# Side-chain recognition between a minibinder and a transglycosylase

The target was a transglycosylase, with the sequence: MFKKAPQYIMEKVEKENNILGEDLSLDIYYKGVKLTVKRHPETGHVNGYITLPSDINEKEYDSLEKRAHRGITYDDYDYEGKRVLGFDCAHAWDMTPYAIIGSLDDQYRDLEYVLSILKDMAEYVKKDE

The starting minibinder was: SRRAYRAVLKEMDRQGDPFARVLFNKAYDLSRGRLPPADLRRLFEQYGVDPAVPDKLVSIYRQ

Predicted complex (target, then binder):
Amino acid sequence: MFKKAPQYIMEKVEKENNILGEDLSLDIYYKGVKLTVKRHPETGHVNGYITLPSDINEKEYDSLEKRAHRGITYDDYDYEGKRVLGFDCAHAWDMTPYAIIGSLDDQYRDLEYVLSILKDMAEYVKKDE
Amino acid sequence: SRRAYRAVLKEMDRQGDPFARVLFNKAYDLSRGRLPPADLRRLFEQYGVDPAVPDKLVSIYRQ
Repeated sequence: MFKKAPQYIMEKVEKENNILGEDLSLDIYYKGVKLTVKRHPETGHVNGYITLPSDINEKEYDSLEKRAHRGITYDDYDYEGKRVLGFDCAHAWDMTPYAIIGSLDDQYRDLEYVLSILKDMAEYVKKDE
Repeated sequence: SRRAYRAVLKEMDRQGDPFARVLFNKAYDLSRGRLPPADLRRLFEQYGVDPAVPDKLVSIYRQ
């Protein structure tokens, strides 16, 4: 069985979960762009998603991938047919607080970190309008 | 390639094993995106699920 994160991290996770609600998921609109943050219920790491307001080309995709945390690891369409790009905070040196896989020196990528990246990505897609 | 990497992640998401997914992410990152298919197979065989799962994932990864 994997160990959980240190208590001070678990206390932050609990406070963040109160913000996320029972679904461990929060949608926000930033500059008219839909952003979603989710906690994986089994590992505890946070994922970020941006719903693209319009089609993007390969250069724009590459630019978003550079902004994402360790690249884009989710690329699919929502129920309305809009493209959603996402990243996860479960890479090397990232802490998965419900089940530590790797080093105790790994860094927990918290809700604020993920939201700051998503907002940067949203600003990028808005400037191309 | 990044495309092959994402295709493996998508298949792992479909199978619903988040711990294997995290192990793959960490191995891929530690190799700087140069994880050989044989090492990927070894990782999943050592993790120890359905024997057919490593074959499918390695096949996706090689494309």

All structures and changes in binding described here were computed predictions, and none was checked by experiment.

## Helices 1 and 2 and the target's acidic residues

The mutant R2E/R21F scored far below the starting design. Binder R2, in helix 1, had formed a salt bridge with target E65 and a hydrogen bond to the backbone of target I72, while R21, in helix 2, had paired with target D88. The mutant could not be placed reliably on the target. Removing both positive charges and bringing an acid toward E65 probably contributed, although the mutations were not separated here.

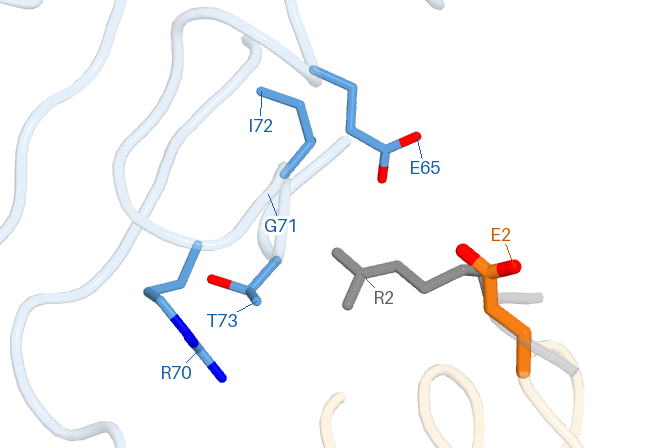
The R2E site, with the old side chain in gray, the new one in orange and target residues, including E65 and I72, in blue. Each close-up shows one of several predicted models, with close polar atoms joined by dashes; the text follows the consensus of the predictions, so the two can differ.

L9A/F19L was predicted to bind far more weakly than the start, which remained the current lead. Binder L9, in helix 1, had rested against target T73, and F19, in helix 2, had lain among target F2, E42, T43 and A99. Both replacements offered less nonpolar surface, but without a dependable model of the complex, neither could be singled out.

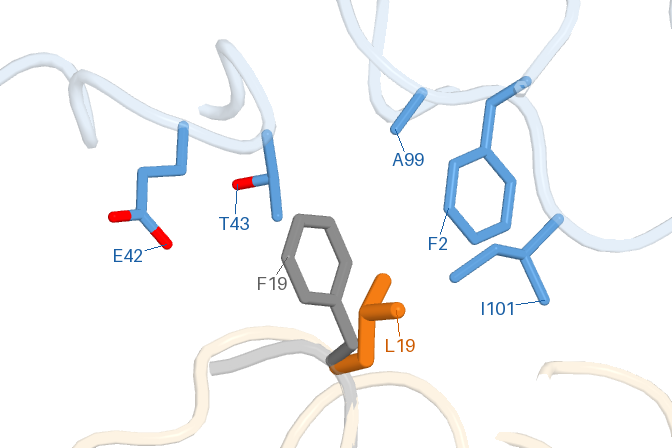
F19L beside target F2, E42, T43, A99 and I101.

With R2N/N25H, the modelled interaction got weaker. The short, neutral asparagine at binder position 2 lost the arginine's links to target E65 and I72. In helix 2, histidine preserved N25's hydrogen bond to target D88 and its packing against H91, but not its bond to the A90 backbone. Either loss could have mattered.

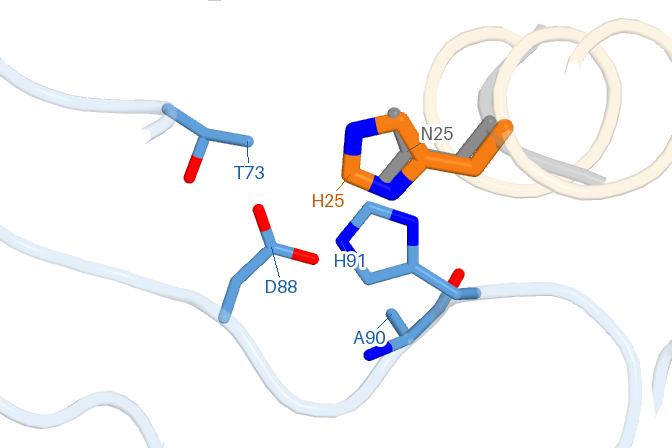
N25H with target D88, A90 and H91.

R6K/P18G was predicted to be neutral and was not kept. In helix 1, lysine retained R6's salt bridge with target E65 and added a hydrogen bond to target Y61, although binder R2 lost its backbone bond to target I72. In helix 2, glycine exchanged proline's packing against target H40 and E42 for a hydrogen bond from its own backbone to E42. Gains and losses may have balanced.

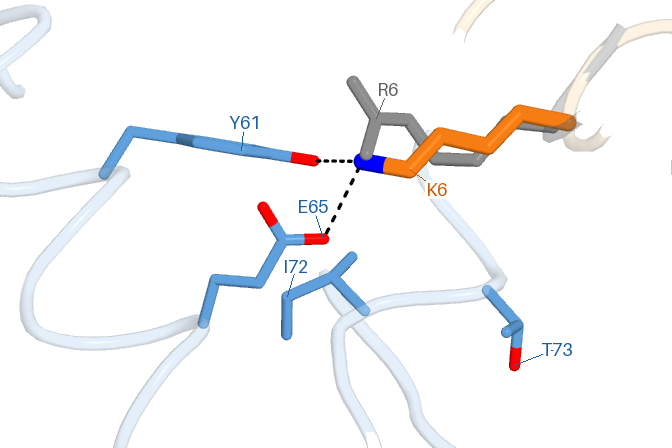
R6K near target Y61, E65 and I72.

## Helix 2 against the target's loops

V22F/D29L was predicted to be strongly deleterious. Binder V22 had nestled among target A90, T96 and I101, and D29 had hydrogen-bonded to target H91 and the A92 backbone. No trustworthy bound arrangement emerged. Phenylalanine may have been too bulky for the valine's niche, and a leucine side chain could not have supplied the aspartate's hydrogen bonds.

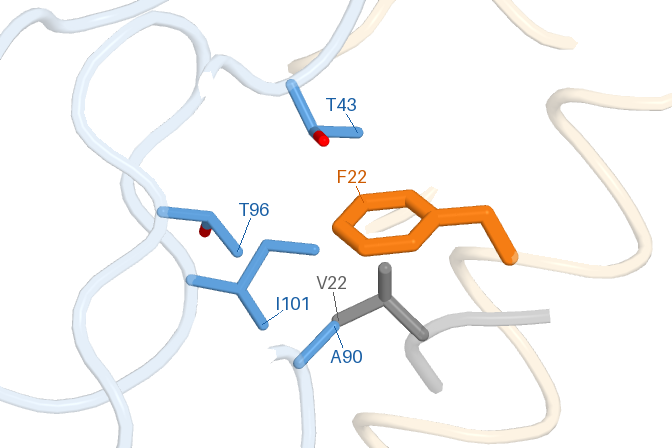
V22F among target T43, A90, T96 and I101.

The mutant L9F/K26E scored far below the current lead. Binder K26 had donated hydrogen bonds to the target backbone at H91, D94 and I101 and formed a salt bridge with D106. Such a cluster of oxygens suits a cation and would probably repel glutamate. The mutant's placement was uncertain, however, and the larger residue at position 9 might also have crowded target T73.

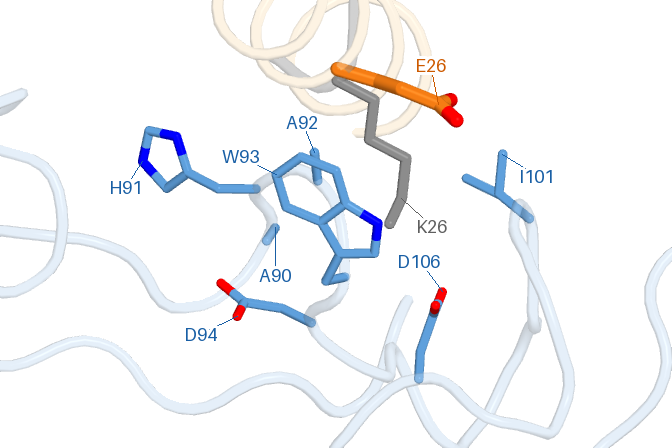
K26E with target H91, D94, I101 and D106.

## Around target E42, E65 and D88

P18A scored about level with the current lead and was set aside. Alanine touched target H40 and E42 as proline had, suggesting that this contact did not require the ring.

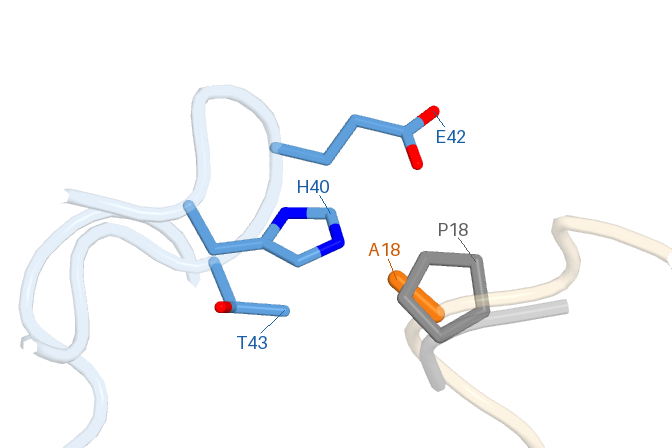
P18A beside target H40, E42 and T43.

R2V was predicted to bind more weakly. Valine made no lasting contact, giving up the salt bridge with target E65 and the hydrogen bond to the I72 backbone. Binder R6 took over the backbone bond, apparently without making up the difference. This single mutation pointed to the value of a long, positive side chain at position 2.

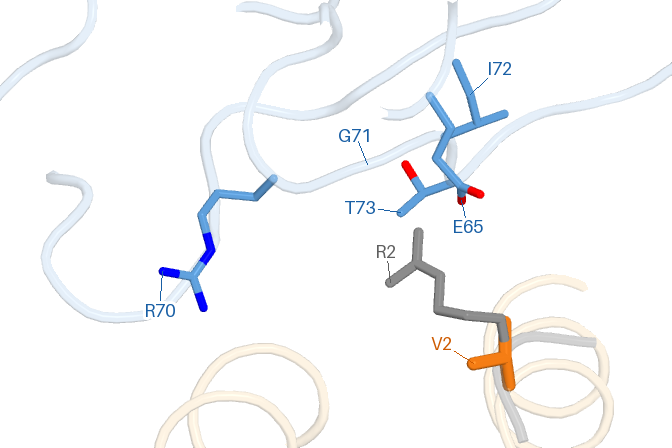
R2V near target E65 and I72.

The modelled interaction also got weaker with R21H. Arginine had formed a salt bridge with target D88, which histidine only grazed. Being shorter and mostly uncharged at neutral pH, histidine was probably a poorer partner for the carboxylate.

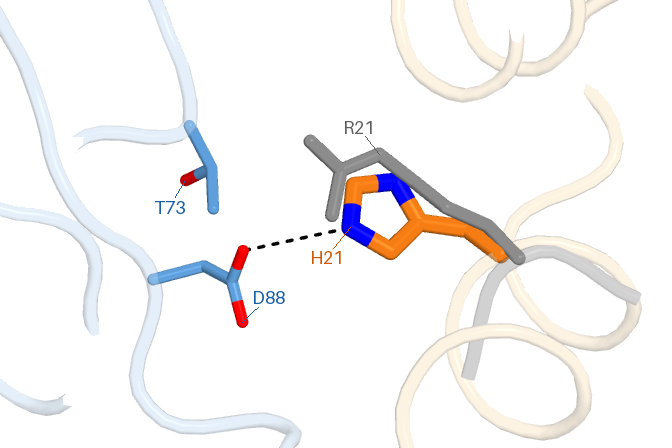
R21H with target T73 and D88.

## The flanks of helix 2 and the supporting helices

L23A/F44L was predicted to bind more tightly and became the current lead. Binder L23 had leaned on target I101; alanine scarcely reached it, and binder F19 now packed there. Position 44, in helix 3, had no persistent target contact before or after. Trimming L23 may have let F19 settle more closely, but an effect of F44L on the binder's fold was also possible.

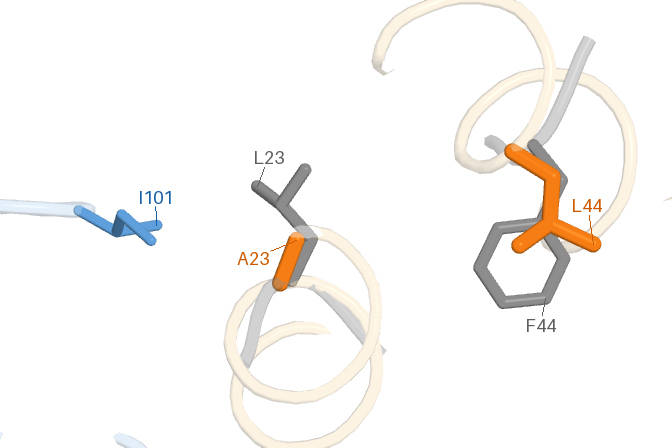
L23A/F44L, shown with target I101.

L30E, made on this new background, was predicted to be neutral and was not retained. The helix 2 leucine had lain against target A92 and W93, whereas glutamate only brushed them. That nonpolar contact seemed to contribute little.

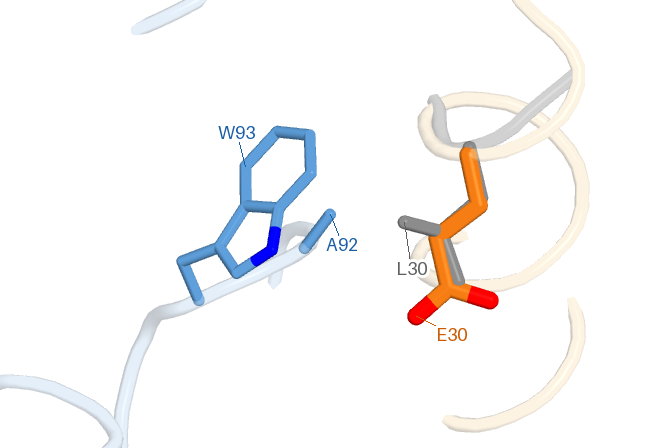
L30E beside target A92 and W93.

P54A scored above the current lead and was carried forward. Neither proline nor alanine at this helix 4 position made steady contact with the target, so the contacts did not explain the gain. Alanine generally suits a helix better and may have steadied the binder.

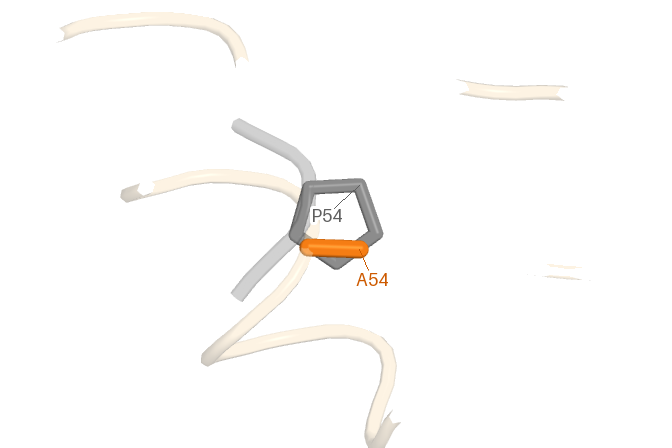
P54A, with no target residue close enough to be drawn.

## The beginning of helix 2 and the preceding loop

P18A/F19L left the modelled interaction essentially unchanged and was not adopted. Alanine kept contact with target E42 but not H40. Leucine held on to target F2 and I101 while losing the phenylalanine's contacts with E42, T43 and A99, and binder V22 gained one with target T43. This tolerance suggested that L9A had been the costlier half of L9A/F19L, although the backgrounds differed.

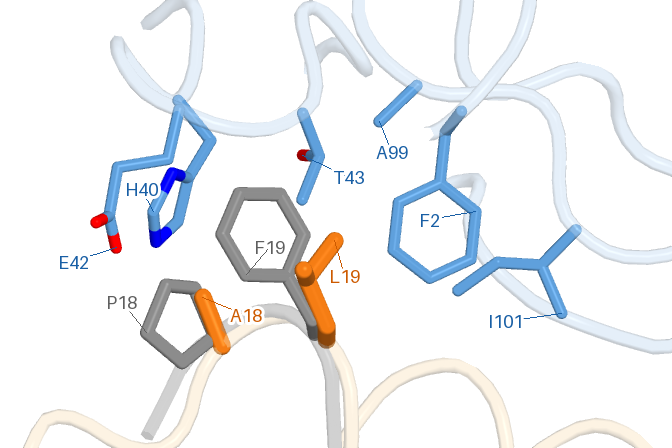
P18A/F19L with target F2, H40, E42 and I101.

D17L/P18A was predicted to be beneficial and became the current lead. Binder position 17, in a loop, had no stable target contact as either residue, and A18 again touched target E42 but not H40. Binder R6 and V22 gained packing against target T73 and T43, respectively, while K26 lost its packing against target H91. Since earlier mutants containing P18A had scored level, D17L was the likelier cause, perhaps through loop shape, but it was not tested alone.

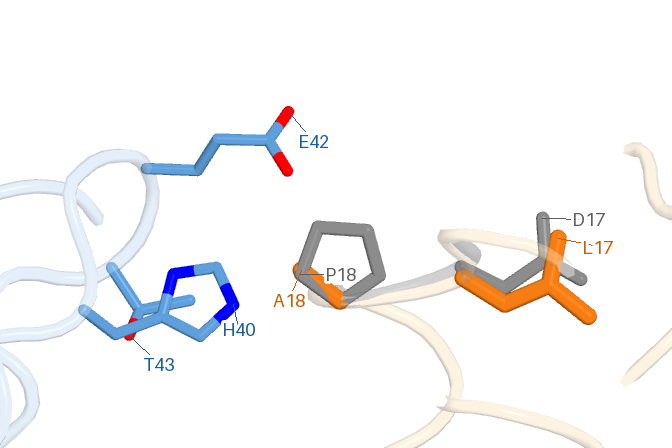
D17L/P18A, shown with target H40, E42 and T43.

## Around target R70, T73 and F2

R2F/D29T was predicted to bind much more weakly than the current lead. Phenylalanine merely skimmed target E65 and I72, without the arginine's polar bonds. Binder D29 had by now acquired a salt bridge with target R70; threonine lost this and the bond to the A92 backbone, though it still hydrogen-bonded to H91. Losing charge pairs on both helices plausibly accounted for the large drop.

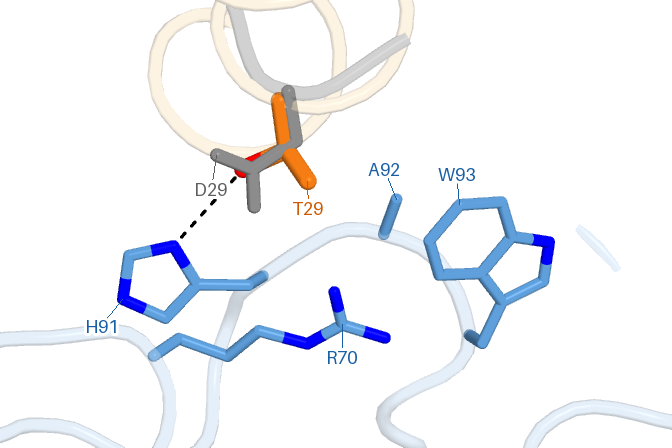
D29T near target R70, H91 and A92.

With Y5A/Y47T, the modelled interaction got far weaker. In the current lead, Y5 in helix 1 lay against target T73, and Y47 in helix 3 against target F2. Neither smaller replacement maintained contact, and binder R2 lost its hydrogen bond to the target I72 backbone. One or both rings probably provided important packing, at the interface or within the binder.

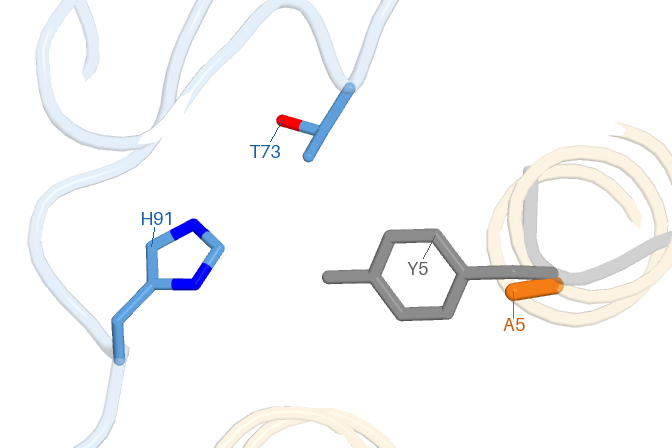
Y5A with target T73 and H91.

## The binding face of helix 2

F19M/V22N scored below the current lead. Methionine retained contact with target F2, A99 and I101 but not E42 or T43. Asparagine made only glancing contact with the valine's niche at target T43, A90, T96 and I101, and binder K26 lost its bond to the target I101 backbone. Given the earlier tolerance of leucine at position 19, placing a polar amide in this largely nonpolar niche was the more likely problem.

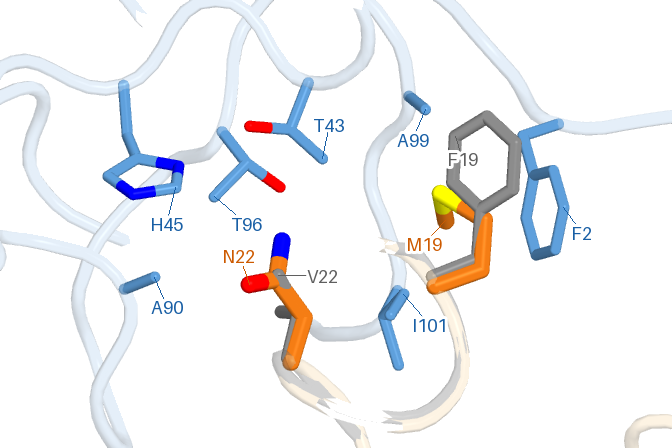
F19M/V22N among target F2, T43, A90, T96, A99 and I101.

N25K/D39E was predicted to be deleterious. Lysine formed a salt bridge with target D88 in place of the asparagine's hydrogen bonds to D88 and the A90 backbone. Position 39, in helix 3, made no steady contact either way, while binder V22 and Y47 parted from target T43 and F2, respectively. As with N25H, the bond to A90 disappeared, hinting that the compact amide fitted best, although neither mutation was tested alone.

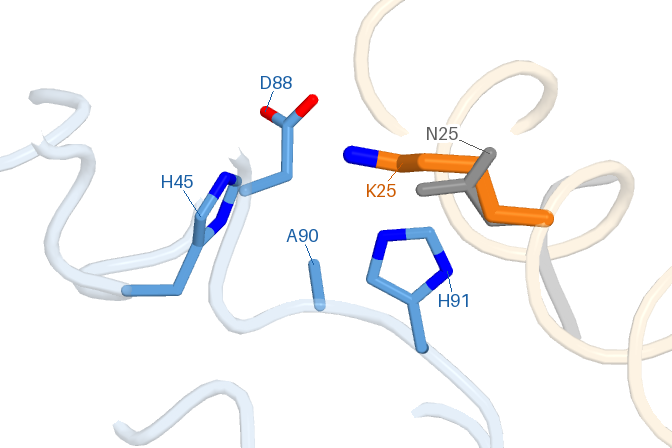
N25K beside target H45, D88, A90 and H91.

D29Y was predicted to bind more weakly. Tyrosine lay against target R70, A92 and W93 but gave up the salt bridge with R70 and the hydrogen bonds to H91 and the A92 backbone. The added aromatic surface apparently did not repay those polar interactions.

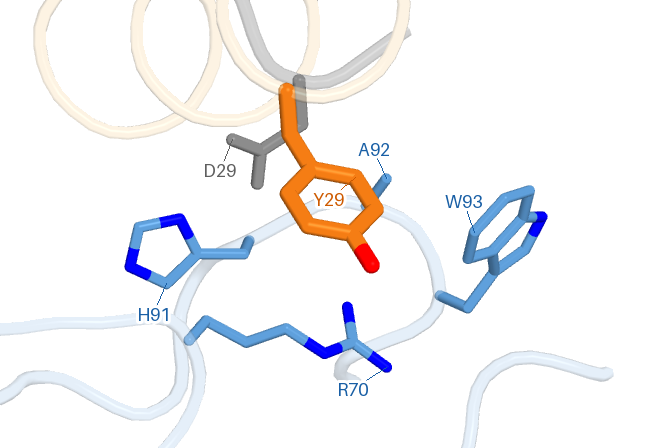
D29Y with target R70, H91, A92 and W93.

## The interface as a whole

The best design carried D17L/P18A/L23A/F44L/P54A and scored far above the start, with a confidently modelled interface. Its sequence was: SRRAYRAVLKEMDRQGLAFARVAFNKAYDLSRGRLPPADLRRLLEQYGVDPAVADKLVSIYRQ

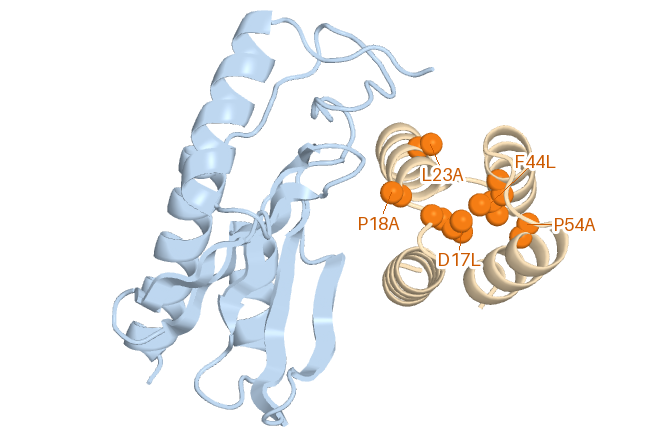
The final complex, with the target in pale blue, the binder in pale orange and the side chains that differ from the start as orange spheres.

The predictions favored a binder that met the target's acids with long, positive side chains: R2 and either arginine or lysine at position 6 for target E65, R21 for target D88, and K26 for target D106 and the nearby backbone oxygens. Binder K10 also paired with target D76 in the final model, but was never varied. Short polar side chains were preferred along the target's A90–A92 loop, with N25 linking target D88 to A90, and D29 engaging target R70, H91 and A92.

The favored packing came from a compact nonpolar residue at binder position 22, a sizeable hydrophobic one at 19, Y5 and L9 against target T73, and Y47 against target F2, although this evidence came from paired mutations. Positions 18 and 30 were more permissive. The predicted gains came from mutants that left the main contacts intact and altered peripheral or noncontacting positions. The models argued against removing or reversing the paired charges, making position 22 bulky or polar, shrinking both contacting tyrosines, and trading well-placed hydrogen bonds for bulk.